Side-chain swaps in a minibinder against Bacillus cytotoxicus UPF0738 protein Bcer98_0913

The target, Bcer98_0913: MQNKIQVKSVKERENALIFCAENTEIEVKELTARNHVLVDSDHLSFLYILENESSFVYVSIPHTCWEAMREAMQQDKKMFVHVNDMEIELEQLKEELEYLIRNIEGNANYGEELVSAVEKVFL

The starting 69-residue binder: QNLEGLSPRERREVLREENERQIAGTVKLYQERLAMYNAAGGGDQEEIGIYMKYVATRIAGLRGQLAGL

This is the structural model for those sequences.
């Protein structure tokens, strides 16, 4: 079983973007932001890292959410994941993505499909 | 982060420092996952290995970028 929180949709609020995730058996209490983003090239997703004392949990943000995320970044909105009736702020996600997008641009290490999708939405 | 007014050499140095910080942080993440991997067995170990692959890809991407700066 993967330690993955799967985002399925987004909801906009006045000053926030909410990534709406499917319910999970993963213990989501005490999770805090790691401020690190990984790339899942096979699923065209960004993985935001959350942690507690014993484990790392990954919030998967699929490409279908990227346009809304780009807009939230441009408007400097806070971004949260909603899972199991909890909201967890994805702190510094904008800053991490800005670094990551620059790293991905033209970078064959991430695979052509992932690079193309990122460039299409963010560049 | 603050690249305005910088010479091309100064811009490269700022970008290099940012990249080196990202590499250091991502390598630390890899090391933490490796410790968990070595302590785990069976299905848990396999799951941790999958995430270590994503971390390794990030490191490779960062090091490739750093080499061009």
């Amino acid at each position: 079983m993967q330690n993955k929180i799967q985002v399925k949709s987004v909801k906009e609020r006045e000053n926030a973007l909410i990534f709406c995730a499917e319910n999970t058996e993963i213990e989501v209490k005490e999770l805090t932001a790691r401020n690190h983003v990984l790339v899942d090239s096979d699923h065209l997703s960004f993985l935001y890292i959350l942690e507690n004392e014993s484990s790392f949990v990954y919030v998967s943000i699929p490409h279908t959410c990227w346009e809304a995320m780009r807009e939230a970044m441009q408007q400097d909105k806070k971004m949260f994941v909603h899972v199991n009736d909890m909201e967890i702020e994805l702190e510094q996600l904008k800053e991490e993505l800005e670094y990551l997008i620059r790293n991905i641009e033209g970078n064959a290490n991430y695979g052509e499909e992932l690079v193309s999708a990122v460039e299409k939405v963010f560049l | 982060q603050n690249l305005e007014g910088l010479s091309p050499r100064e811009r490269r140095e700022v970008l290099r420092e940012e990249n080196e910080r990202q590499i250091a942080g991502t390598v630390k993440l890899y090391q933490e996952r490796l410790a968990m991997y070595n302590a785990a067995g069976g299905g848990d170990q396999e799951e941790i290995g999958i995430y270590m692959k994503y971390v390794a890809t990030r490191i490779a991407g960062l090091r490739g970028q750093l080499a061009g700066l």

The target site combines a largely hydrophobic strand surface (Leu38, Leu47, Phe56, Tyr58) with a more polar helical region (Glu96, Tyr99, Asn103, Asn109, Tyr110). Two binder helices lie across it. All structures and binding effects here are computed predictions, not experimental measurements. Each mutant is built on and compared with the running best, initially the starting binder.

Problem 1. True or false: tyrosine in place of Lys28 and threonine in place of Gly61 would boost predicted affinity.

Solution. False; predicted affinity falls sharply. Lys28, on the first helix, has no steady target contact, while the backbone of Gly61, on the second, hydrogen-bonds to target Asn103 and Asn107. Threonine may crowd that close approach, but the mutant cannot be placed reliably, and neither swap is isolated.

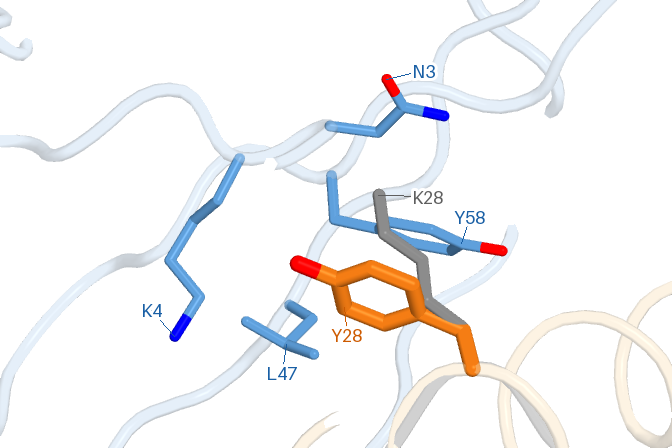
Tyrosine in place of Lys28 near target Leu47 and Tyr58, with the old binder overlaid on the new pose (old side chain gray, new orange, target residues blue). Dashes in these pictures mark polar contacts in a single prediction; the description keeps to bonds found in a majority of the models.

Problem 2. Label the mutant with serine in place of Met36 and methionine in place of Glu47 as a predicted binding gain, loss, or neutral.

Solution. A large loss. Binder Met36 rests against target Phe56, and Glu47 meets target Met1 and hydrogen-bonds to the Gln2 backbone. The swaps plausibly remove both hydrophobic cover and a polar anchor, though no trustworthy pose shows this.

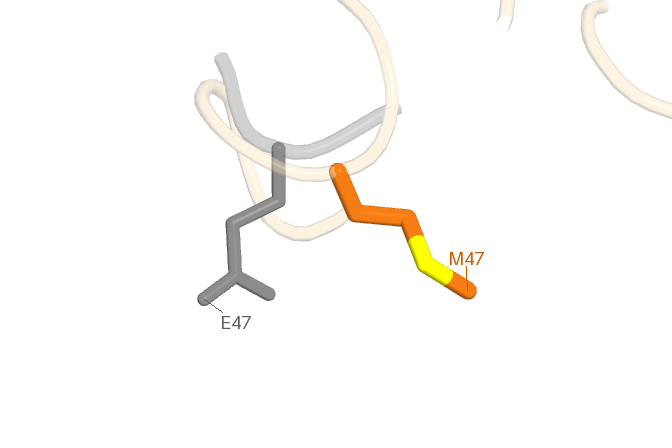
Methionine in place of Glu47, with the old binder overlaid on the new pose.

Problem 3. Does methionine in place of both Leu29 and Thr57 weaken or strengthen the modelled association?

Solution. It weakens it greatly. Leu29 lies against target Leu38 and Phe56, and Thr57 against target Tyr110. Longer, flexible side chains may fit less well, but the mutant's position is too uncertain to tell.

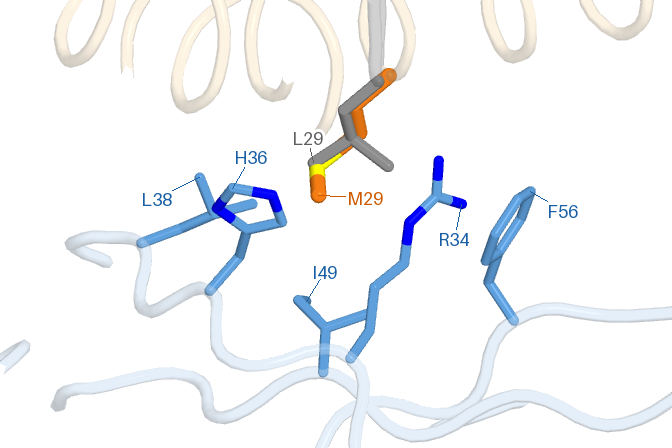
Methionine in place of Leu29, near target Leu38, Ile49 and Phe56.

Problem 4. True or false: asparagine in place of Glu47 and tryptophan in place of Val55 would raise computed affinity.

Solution. False; computed affinity drops steeply, and no dependable binding arrangement emerges. Asparagine may fall short of the target's Gln2 backbone, or tryptophan's double ring may fit poorly where valine meets target Leu38. The starting binder remains the running best.

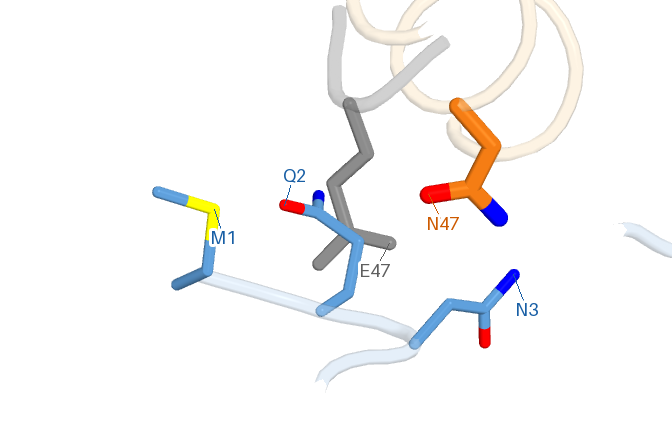
Asparagine in place of Glu47, near target Met1, Gln2 and Asn3.

Problem 5. Label histidine in place of Gln22 with threonine in place of Gly64 as gain, loss, or neutral for predicted binding.

Solution. A large gain. Gln22 only grazes target Glu96 and Tyr99, whereas histidine sets its ring against Tyr99. Gly64 has no steady partner, whereas threonine hydrogen-bonds to target Asn109. Either or both may outweigh the lost contact between binder Met36 and target Phe56. Both swaps carry forward.

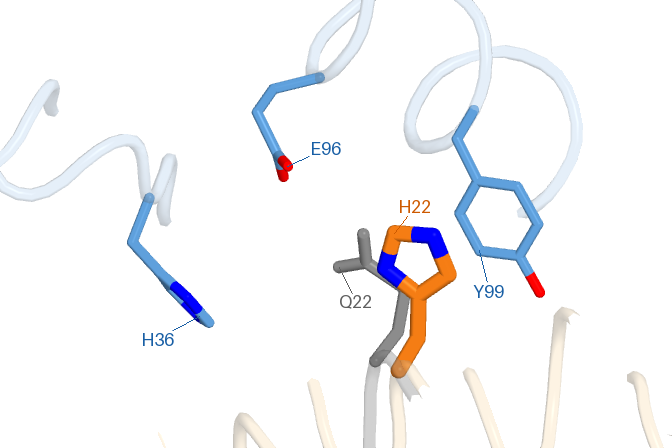
Histidine in place of Gln22, near target His36, Glu96 and Tyr99.

Problem 6. Do aspartate in place of Leu29, serine in place of Glu47 and tyrosine in place of Gln65 weaken or strengthen the predicted association?

Solution. They do neither. Asp29 trades packing against target His36, Ile49 and Phe56 for a salt bridge to Arg34. Ser47 loses hydrogen bonds to the target's N-terminal backbone, and Tyr65 lies against target Arg102 and Asn103 without glutamine's hydrogen bonds. New links elsewhere, including binder Arg33 to target Glu51, may compensate. The running best stands.

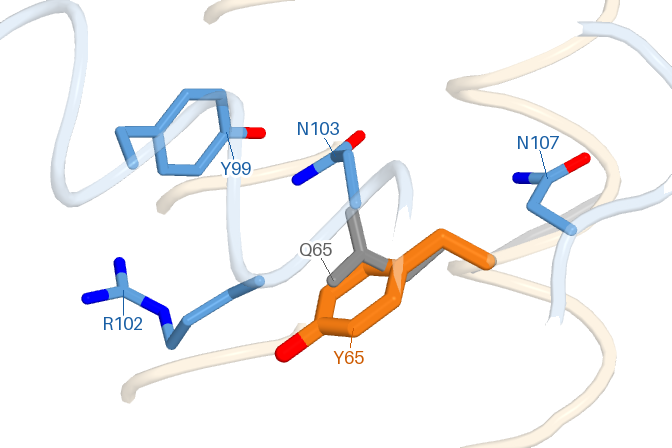
Tyrosine in place of Gln65, near target Tyr99, Arg102 and Asn103.

Problem 7. True or false: isoleucine in place of Tyr54 would increase predicted affinity.

Solution. True; predicted affinity rises. On the second helix, isoleucine keeps contact with target Leu38, Asp40 and Leu47 but gives up the hydrogen bond to Asp40. A compact aliphatic side chain may suit those leucines better. Binder Leu29 also gains contact with target Leu38. Ile54 joins the running best.

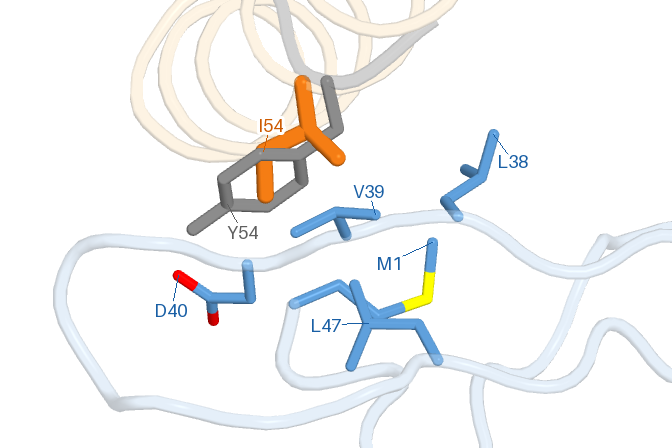
Isoleucine in place of Tyr54, near target Leu38, Asp40 and Leu47.

Problem 8. Label methionine in place of Tyr51 with isoleucine in place of Val55 as gain, loss, or neutral for modelled binding.

Solution. Neutral. Met51 covers target Leu47 and Tyr58 as tyrosine does, and Ile55 meets target Leu38 as valine does, suggesting equivalent hydrophobic cover. Neither swap is kept.

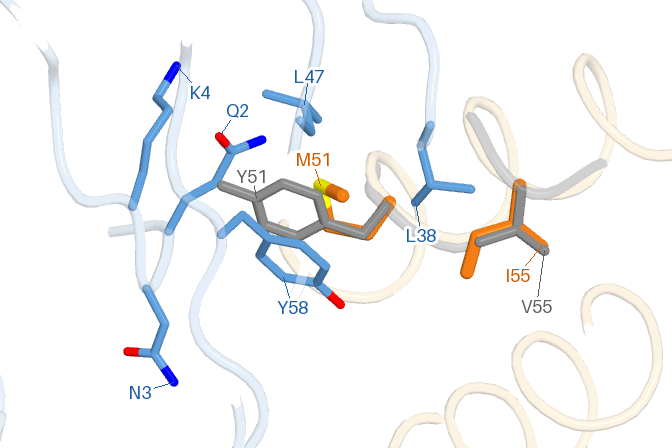
Methionine in place of Tyr51 and isoleucine in place of Val55, near target Leu38, Leu47 and Tyr58.

Problem 9. Do tyrosine in place of Leu29, phenylalanine in place of Tyr51 and methionine in place of Gly61 weaken or strengthen the computed association?

Solution. They weaken it severely, leaving no credible pose. Leu29 nestles among target His36, Leu38, Ile49 and Phe56, and Gly61 sits close to target Asn103 and Asn107, so added bulk could crowd either place. Phe51 only removes a hydroxyl near target Leu47 and Tyr58, but its effect cannot be separated.

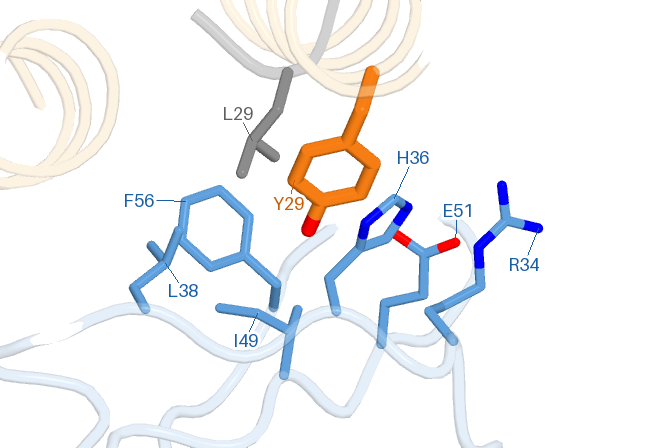
Tyrosine in place of Leu29, near target His36, Leu38, Ile49 and Phe56.

Problem 10. True or false: alanine in place of Asn19, arginine in place of Gly25 and leucine in place of Arg33 would boost expected affinity.

Solution. True; expected affinity goes up. Where Gly25 merely brushes target His36, arginine lies against it, hydrogen-bonds to the target's Asn35 backbone and forms a salt bridge with Glu96. Ala19 and Leu33 give up hydrogen bonds to target Tyr99 and Tyr58 respectively, though leucine still covers Phe56. Arginine's reach and charge are a plausible cause, untested alone. All three first-helix swaps carry forward.

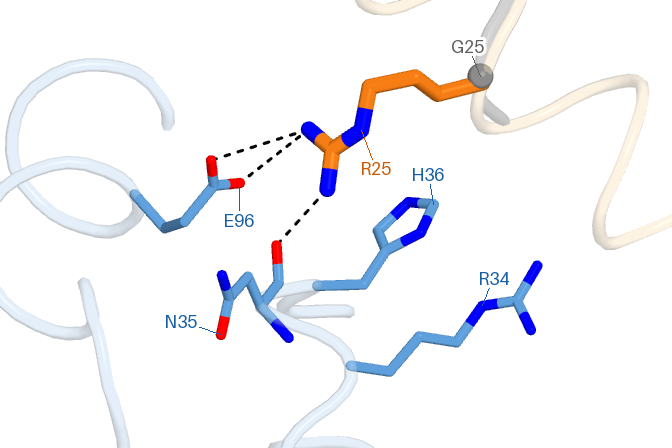
Arginine in place of Gly25, near target Asn35, His36 and Glu96.

Problem 11. Label methionine in place of Gln65 as gain, loss, or neutral for predicted binding.

Solution. Neutral. Methionine touches target Tyr99 and Asn103 without glutamine's hydrogen bonds, and binder Leu62 gains contact with Asn103. Packing apparently offsets the lost bonds. The running best keeps Gln65.

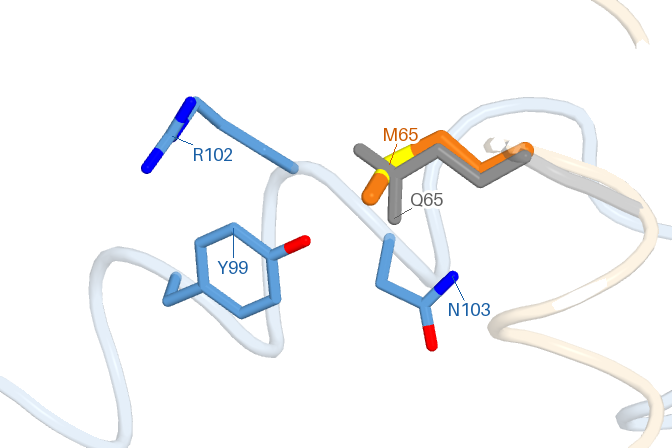
Methionine in place of Gln65, near target Tyr99, Arg102 and Asn103.

Problem 12. Do valine in place of His22 and glutamine in place of Thr26 weaken or strengthen the modelled association?

Solution. They weaken it greatly. Val22 still meets target Tyr99 and Gln26 still hydrogen-bonds to target His36, so these contacts do not explain the result. Binder Leu29 loses target His36 and Leu38, and binder Glu32 loses target Phe56, perhaps because the first helix shifts.

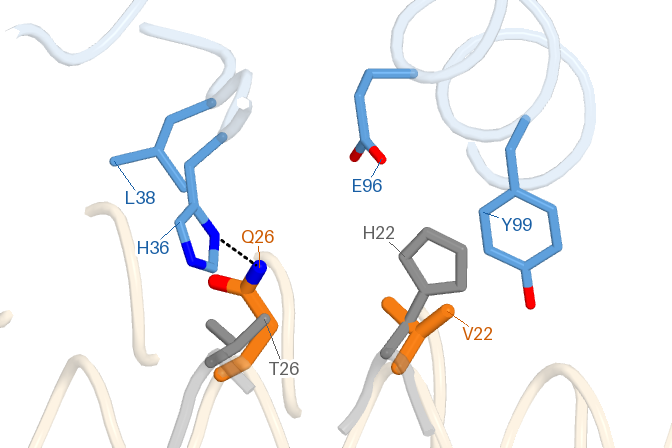
Valine in place of His22 and glutamine in place of Thr26, near target His36 and Tyr99.

Problem 13. True or false: valine in place of Ile54 and tyrosine in place of Val55 would raise predicted affinity.

Solution. False; predicted affinity stays about level. Tyr55 reaches beyond target Leu38 to Ile49, Phe56 and Tyr58, hydrogen-bonding to the last. However, the shorter Val54 loses target Asp40 and binder Leu29 loses target Leu38, so the changes may cancel. Neither swap is kept.

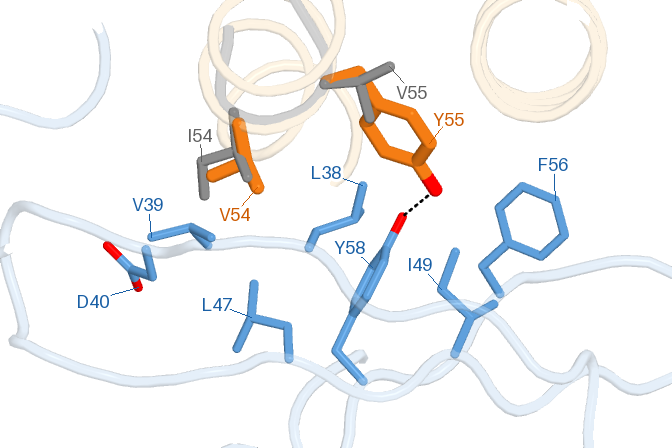
Valine in place of Ile54 and tyrosine in place of Val55, near target Leu38, Asp40, Phe56 and Tyr58.

Problem 14. Label arginine in place of His22 with alanine in place of Gly61 as gain, loss, or neutral for computed binding.

Solution. Neutral. Arg22 keeps contact with target Tyr99 and adds a salt bridge to Glu96. Ala61 retains the backbone hydrogen bonds and touches target Asn109 and Tyr110. Losses elsewhere, including binder Glu18's salt bridge to target Arg102, may balance these additions. The running best stands.

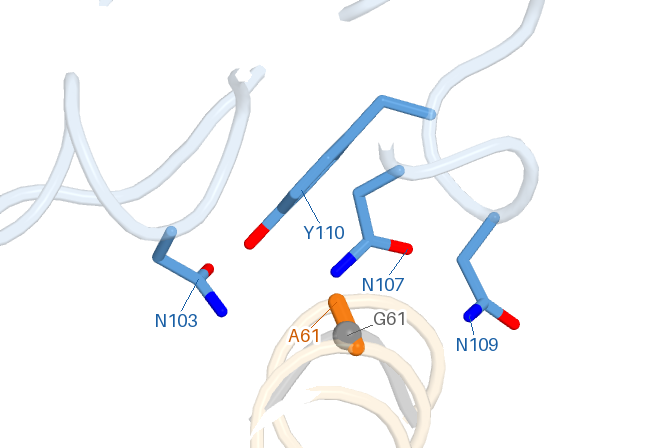
Alanine in place of Gly61, near target Asn103, Asn107, Asn109 and Tyr110.

The overall best is mutant 10: QNLEGLSPRERREVLREEAERHIARTVKLYQELLAMYNAAGGGDQEEIGIYMKIVATRIAGLRTQLAGL

It carries Ala19, His22, Arg25, Leu33, Ile54 and Thr64, and is predicted to bind far better than the start, with a confidently modelled interface.

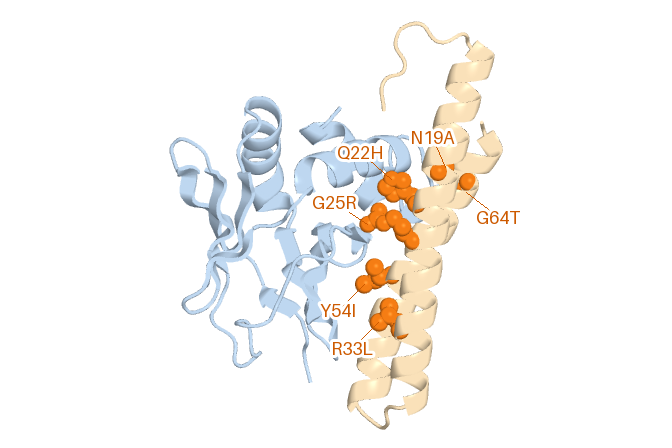
The final complex, with the target pale blue, the binder pale orange and side chains that differ from the start as orange spheres.

The predictions favor hydrophobic cover for the target's strands, supplied by binder Leu29, Leu33, Met36, Tyr51, Ile54 and Val55, with isoleucine preferred to tyrosine at 54. Around this patch, the favored design pairs binder Glu18, Arg25 and Glu32 with target Arg102, Glu96 and Arg34, while binder Glu47 holds the target's N-terminal backbone. In the target's helical region, the predictions favor histidine or perhaps arginine at binder position 22 against Tyr99, and hydrogen bonds from binder Arg58, Thr64 and the backbone of a small residue at 61 to the target's asparagines. Binder position 65 accepts glutamine or methionine.

They argue against threonine or methionine at 61, methionine or tyrosine at 29, and the pairings of Trp55 with Asn47, Ser36 with Met47, and Val22 with Gln26. Each warning comes from combined swaps, so none singles out one residue.